# Fitting a minibinder to a GIY-YIG domain

How does a small protein cover a patch of oily and aromatic side chains while also accommodating the charged and polar groups around it? That is the problem posed by this site on a GIY-YIG domain-containing protein from Salinicoccus.

Target sequence: MARQLRSMNKQLDRVMKNFGKESKRIWKTGIESAEISPSIIKTSDGRRAVDHKDLDEKIQKQFKLSDDEALVGVYLIYKGSNLFYVGHSTNIARRLKRHFSKPFEKKPSKKEKQLKPFNGVLEKRNMSIVIYRITDEQNYMFRKRLEKIISYNYVPEYLKWAYGSGEDEDVRKQKIRTSHKRTTA

Starting binder, 70 residues: MERVYRARRRRDGEEVTAEFIRREDGTYSVRARLGDKEVSKESSRKPDIVVLLLLSGILTDEEIREIEKP

Predicted complex (target, then binder):
Amino acid sequence: MARQLRSMNKQLDRVMKNFGKESKRIWKTGIESAEISPSIIKTSDGRRAVDHKDLDEKIQKQFKLSDDEALVGVYLIYKGSNLFYVGHSTNIARRLKRHFSKPFEKKPSKKEKQLKPFNGVLEKRNMSIVIYRITDEQNYMFRKRLEKIISYNYVPEYLKWAYGSGEDEDVRKQKIRTSHKRTTA
Amino acid sequence: MERVYRARRRRDGEEVTAEFIRREDGTYSVRARLGDKEVSKESSRKPDIVVLLLLSGILTDEEIREIEKP
Repeated sequence: MARQLRSMNKQLDRVMKNFGKESKRIWKTGIESAEISPSIIKTSDGRRAVDHKDLDEKIQKQFKLSDDEALVGVYLIYKGSNLFYVGHSTNIARRLKRHFSKPFEKKPSKKEKQLKPFNGVLEKRNMSIVIYRITDEQNYMFRKRLEKIISYNYVPEYLKWAYGSGEDEDVRKQKIRTSHKRTTA
Repeated sequence: MERVYRARRRRDGEEVTAEFIRREDGTYSVRARLGDKEVSKESSRKPDIVVLLLLSGILTDEEIREIEKP
């Protein structure tokens, strides 16, 4: 953990330098953000899930989206005051639904195993999601770098789970594809 | 314990100002301005503040890293 954190600090300096050059171009009219607390329901097997319709409605209302408009940006998932996950997407509502999709079966796929920590968040009933809209949907690298800066500086719980177990690096890279995880340099 | 960070400088002929406060109750506030453009936020979660500052592009990398310190 400590060695990985020191290596992440060196990568953070590099990512911060490149990010600063790009941010001036993107911000023109102000920054839209909101905190969403989606409704949690029980599935037929007794596990908790996010109410997808409620999530869509809250996002649409908060960001005043038209019916066909997707919310683009960066989101932070909190367990109370603790940062659990940082992500980015060109369709945040759809990405969030994927994160909190059904509990996996007896033999979960590789992708379903990566969802296990998200299901744990739902069991605690203290989740909130802070979303920052970034209207330049074509600038994938800007959103990715923003996610990296926050992840390296605050080390979300999901990242600690993915790297703190001493697992094989190749297996870890496959398990955390959605976070665009970086190995130490 | 309260922590205050302030900056005032110029960038391309415009004034940049910033004020970051960590209050004793554990909440944070920031206000940063570049000419007519201003961002501000209060939150009990420091990453919310840092994301806002990064997106605004008002502060330098060094200034943001100073704010990120405990």

Every structure here is a model, and computation, not experiment, decides whether a swap strengthens, weakens or maintains binding.

The binder's first helix lays V50, V51, L54 and L55 against the target's helices and strands. Its second helix reaches the target's M16 and N153. We compare each mutant with the parent, meaning the best design so far.

## 1. V51R, R65Y and E68N

This mutant underperforms drastically in silico, and no reliable complex emerges. In the parent, V51 nestles among the target's L76, Y132, L146 and I150, probably a poor home for a long, charged arginine. But the swaps also remove R65's salt bridge to target D13 and alter the partner of target N153, so we cannot single out a cause.

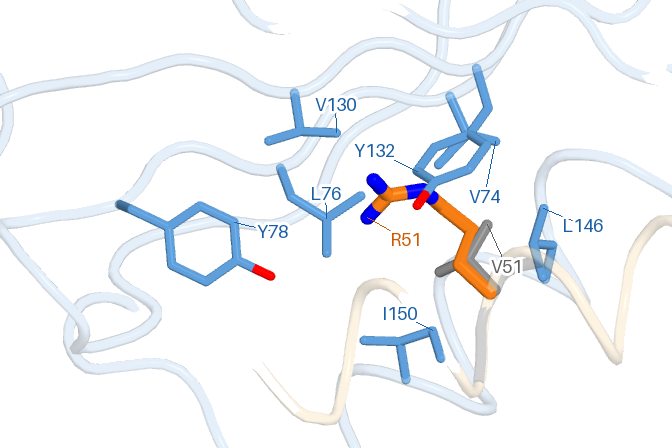
V51R overlaid on the parent's pose near L76, Y132, L146 and I150, with the old side chain gray, the new one orange and target residues blue. Here and below, any dashes link polar atoms that lie close in one sampled model; the text follows the consensus of the predictions, so the two can differ.

## 2. E38Q, R45Q and L55P

Predicted affinity decreases sharply, and the binder's placement becomes uncertain. E38 only grazes the target, but R45 forms a salt bridge with target E35, and L55 touches target I31, Y132, I134, F142 and L146. Glutamine lacks the charge, and proline tends to break a helix; either could account for the loss.

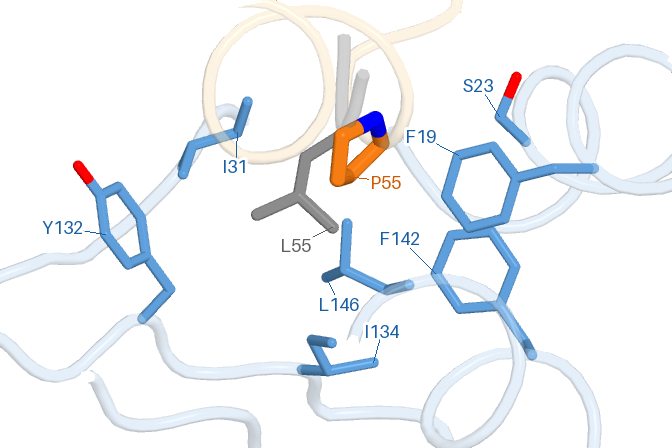
L55P superimposed on the parent's pose, near target I31, Y132, I134, F142 and L146.

## 3. P47Y

The mutant is far inferior by the score. P47 sits near the start of the first helix, against target Y154. With no dependable model of the new complex, we can only infer that tyrosine is too bulky, or that proline's rigidity matters.

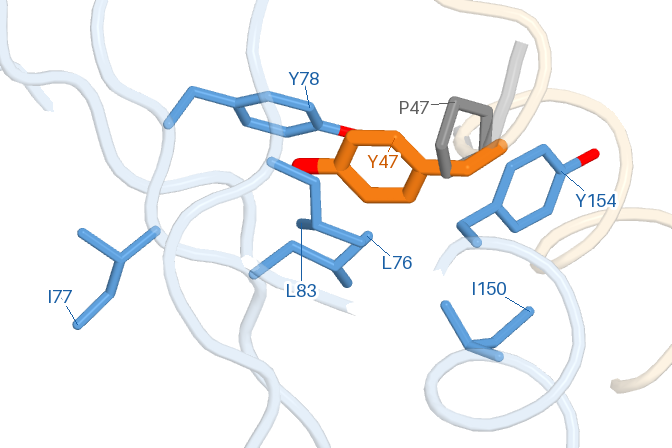
P47Y overlaid on the parent's pose, beside target Y78, L83 and Y154.

## 4. R45P, S56T and R65K

We expect a much weaker binder, with no well-defined binding mode. Besides pairing with target E35, the parent's loop residue R45 lies against Y78 and hydrogen-bonds to S128 and the G80 backbone. Proline cannot supply those polar bonds. That is a plausible cause, although swaps at the marginal S56 and salt-bridging R65 come with it.

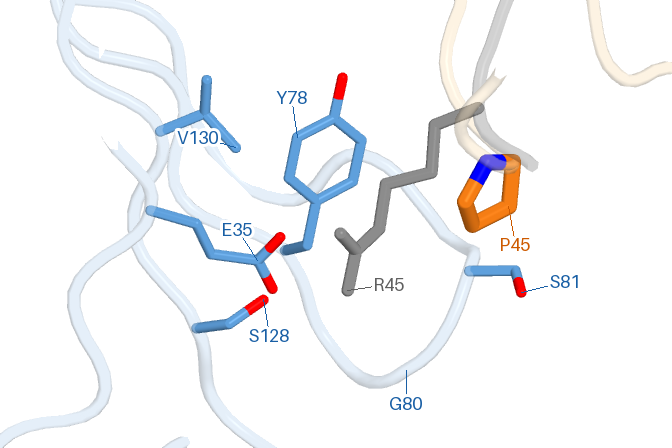
R45P placed on the parent's pose, among target E35, Y78, G80 and S128.

## 5. E68I

The modelled interface improves, and this mutant becomes the parent. On the second helix, glutamate hydrogen-bonds to target N153; isoleucine keeps the contact without the bond. Perhaps covering this spot without a charge is worth more. Other contacts shift too: binder L54 gains a backbone hydrogen bond to target S23, R65 replaces L54 among the partners of target M16, and D61 loses its bond to the target's K17 backbone.

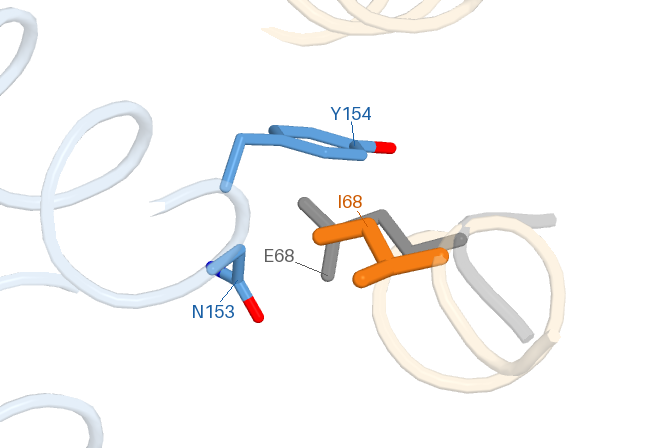
E68I beside target N153 and Y154.

## 6. L55N

Here the modelled interface deteriorates severely, leaving no trustworthy arrangement. This time the swap at 55 stands alone. Asparagine is near leucine in size, but its amide needs hydrogen-bond partners, which the target's I31, I134 and F142 side chains cannot offer. The likely requirement is a hydrophobic side chain.

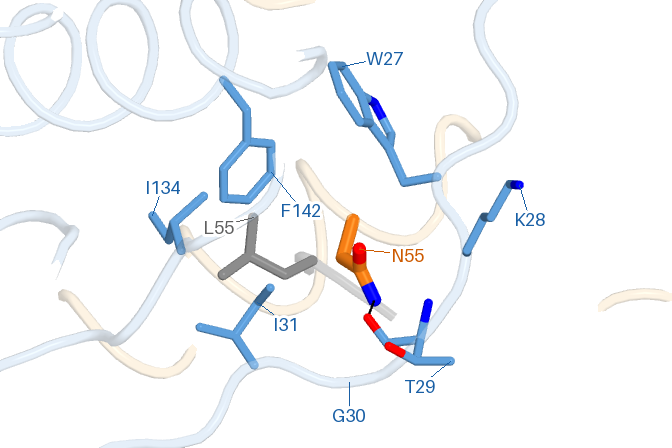
L55N overlaid on the parent's pose, near target W27, I31, I134 and F142.

## 7. D48N

This mutant outperforms the parent in silico and replaces it. Asparagine on the first helix keeps the hydrogen bond to target Y78 and the backbone bond to Y132. It also restores a V130 contact present in the starting design. A neutral amide probably costs less to bury here than a carboxylate.

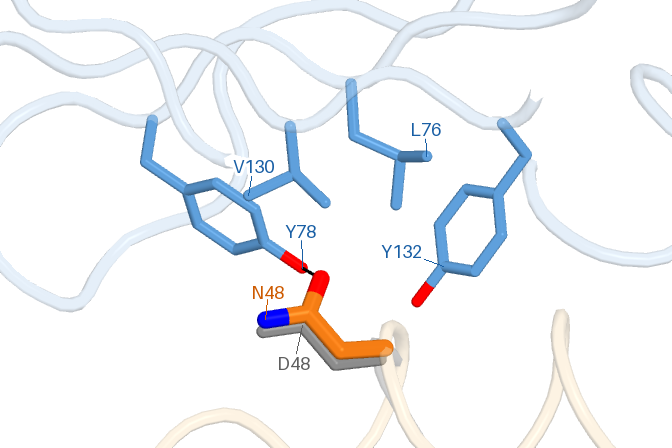
D48N among target L76, Y78, V130 and Y132.

## 8. E2D

Predicted affinity is essentially unchanged, so the parent stays. Neither acid makes a persistent target contact from this position near the binder's amino terminus.

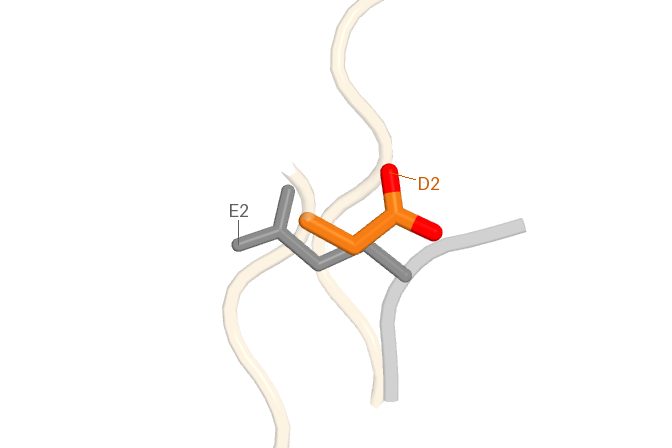
E2D, with no target residue near enough to show.

## 9. D61Y

By the score, this is about a tie, and we keep D61. On the second helix, aspartate touches target M16, while tyrosine also reaches L12 and D13. The broader contact brings no evident benefit.

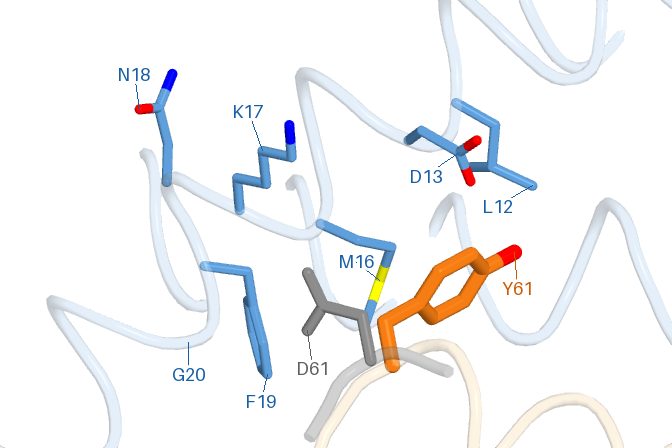
D61Y near target L12, D13 and M16.

## 10. R45N, G57L and D61R

The mutant is far inferior by the score, and it docks differently. N45 has none of arginine's partners, and R61 has no lasting target contact. Where glycine skims the surface, L57 now meets target F19, K148, I149 and Y152, with a backbone bond to R145. Those contacts belong to another pose, so they do not show that leucine suits the original one.

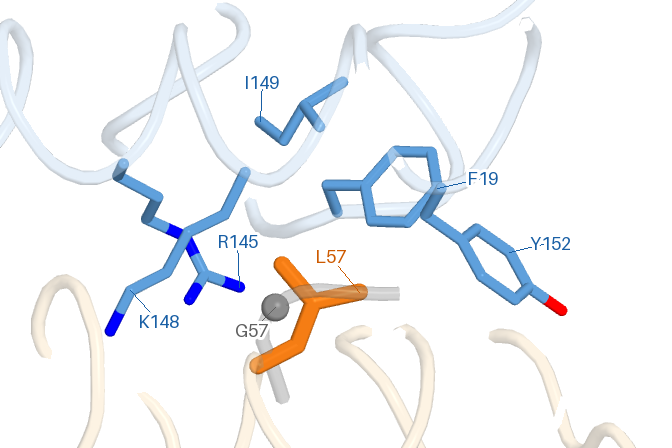
G57L near target F19, R145, I149 and Y152, with the parent laid onto the new pose.

## 11. R45K, I58V and I68T

Predicted affinity decreases steeply, and the model cannot place the binder with confidence. Lysine keeps the charge at 45 but lacks arginine's broad, hydrogen-bonding guanidinium group. That may matter, though the other swaps also trim the side chains touching target W27 and N153.

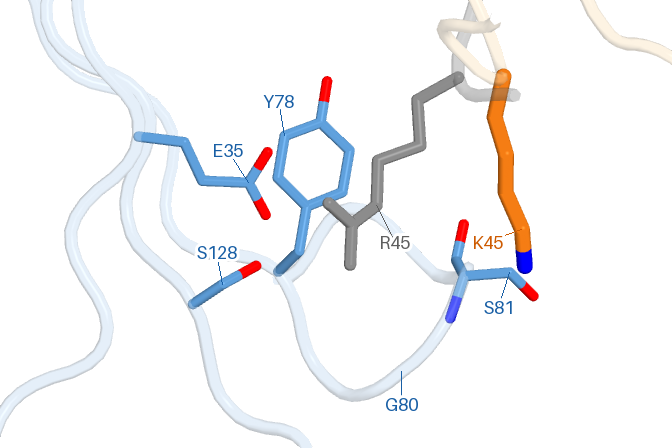
R45K superimposed on the parent's pose, near target E35, Y78, G80 and S128.

## 12. P47Q

This mutant is expected to be a much weaker binder. Glutamine still touches target Y154, but binder V50 loses its contact with target I150. Since both tyrosine and glutamine fare badly, proline's compact, rigid ring may be what seats this end of the helix.

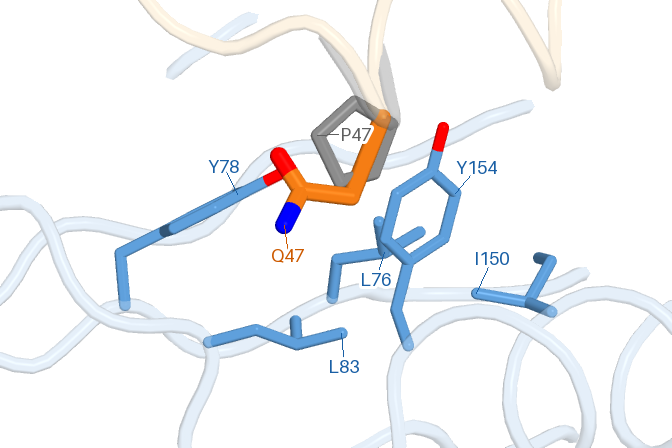
P47Q beside target L83, I150 and Y154.

## 13. L54I

The modelled interface holds roughly steady, and the parent keeps its leucine. Both isomers contact target F19, L146 and I149. The backbone bond to target S23 disappears, as does binder I58's contact with target W27, apparently at little net cost.

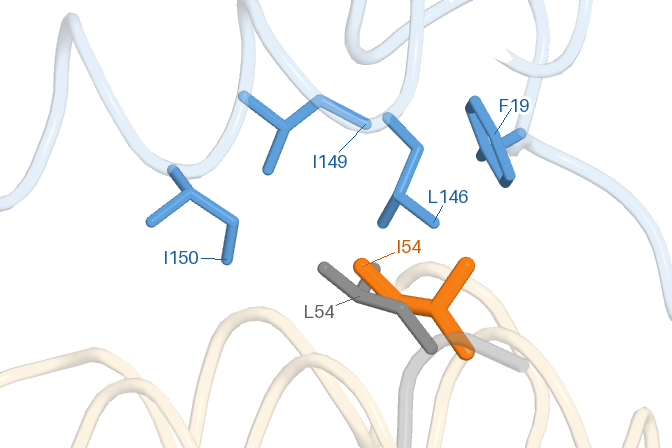
L54I against target F19, L146 and I149.

## 14. K37R, K69R and P70I

Predicted affinity increases, and all three swaps carry forward. On the binder's fourth strand, K37 rests against target W27. Arginine keeps that contact, adds K24, and hydrogen-bonds to the backbones of both, while binder I58 loses touch with W27. Positions 69 and 70 make no sustained target contact before or after. R37 is thus the likeliest contributor, but no mutant tests it alone.

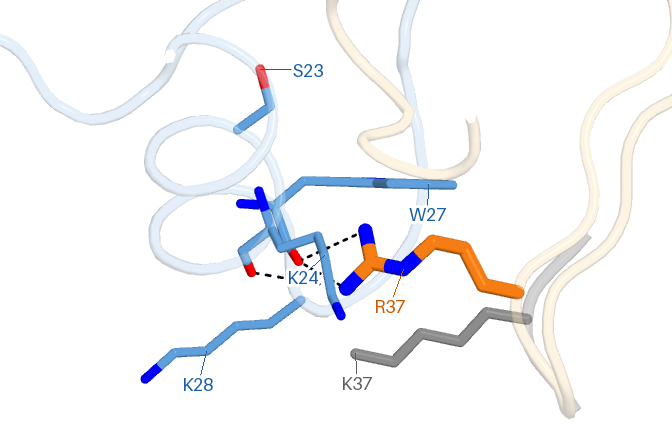
K37R next to target K24 and W27.

## 15. R11F, N48Q and V51E

This mutant underperforms heavily in silico, with no credible complex. Phenylalanine removes a positive charge near target K24, which might help. However, glutamine lengthens the side chain bonded to target Y78, and glutamate puts a charge in V51's hydrophobic pocket. Burying that charge is a likely penalty, though the effects cannot be separated.

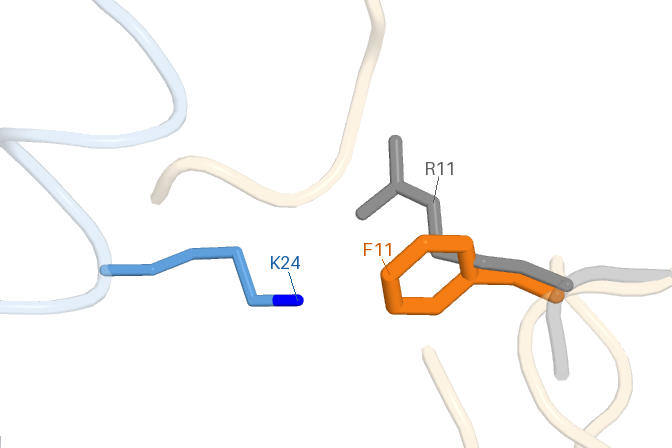
R11F overlaid on the parent's pose, near target K24.

## What this target asks of a binder

The best design is mutant 14, carrying K37R, D48N, E68I, K69R and P70I. It is far superior to the start by the score, and its interface is predicted with confidence.

Final binder: MERVYRARRRRDGEEVTAEFIRREDGTYSVRARLGDREVSKESSRKPNIVVLLLLSGILTDEEIREIIRI

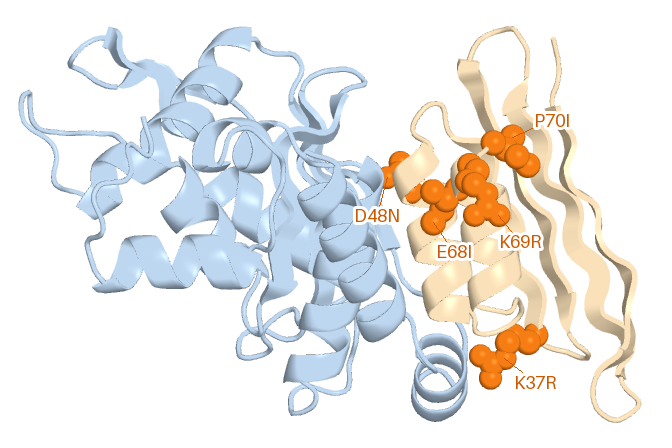
The final complex, with the target pale blue, the binder pale orange and side chains that differ from the start as orange spheres.

The predictions favor a hydrophobic face on the binder's first helix: valines at 50 and 51, leucine or isoleucine at 54, and leucine at 55, covering the target's F19, Y132, F142, L146 and I150. They also favor proline at 47 against target Y154, neutral asparagine at 48 beside target Y78, and isoleucine over glutamate at 68.

With less certainty, because these swaps come only in combinations, they favor arginine at 45 for the polar cluster around target E35, and at 37 for the backbone of target K24 and W27. Position 61 accepts aspartate or tyrosine.

The clearest things to avoid are replacing P47 and putting a polar side chain at 55. Charging position 51 or giving up R45 also looks risky, since every mutant that does either is predicted to bind far more weakly.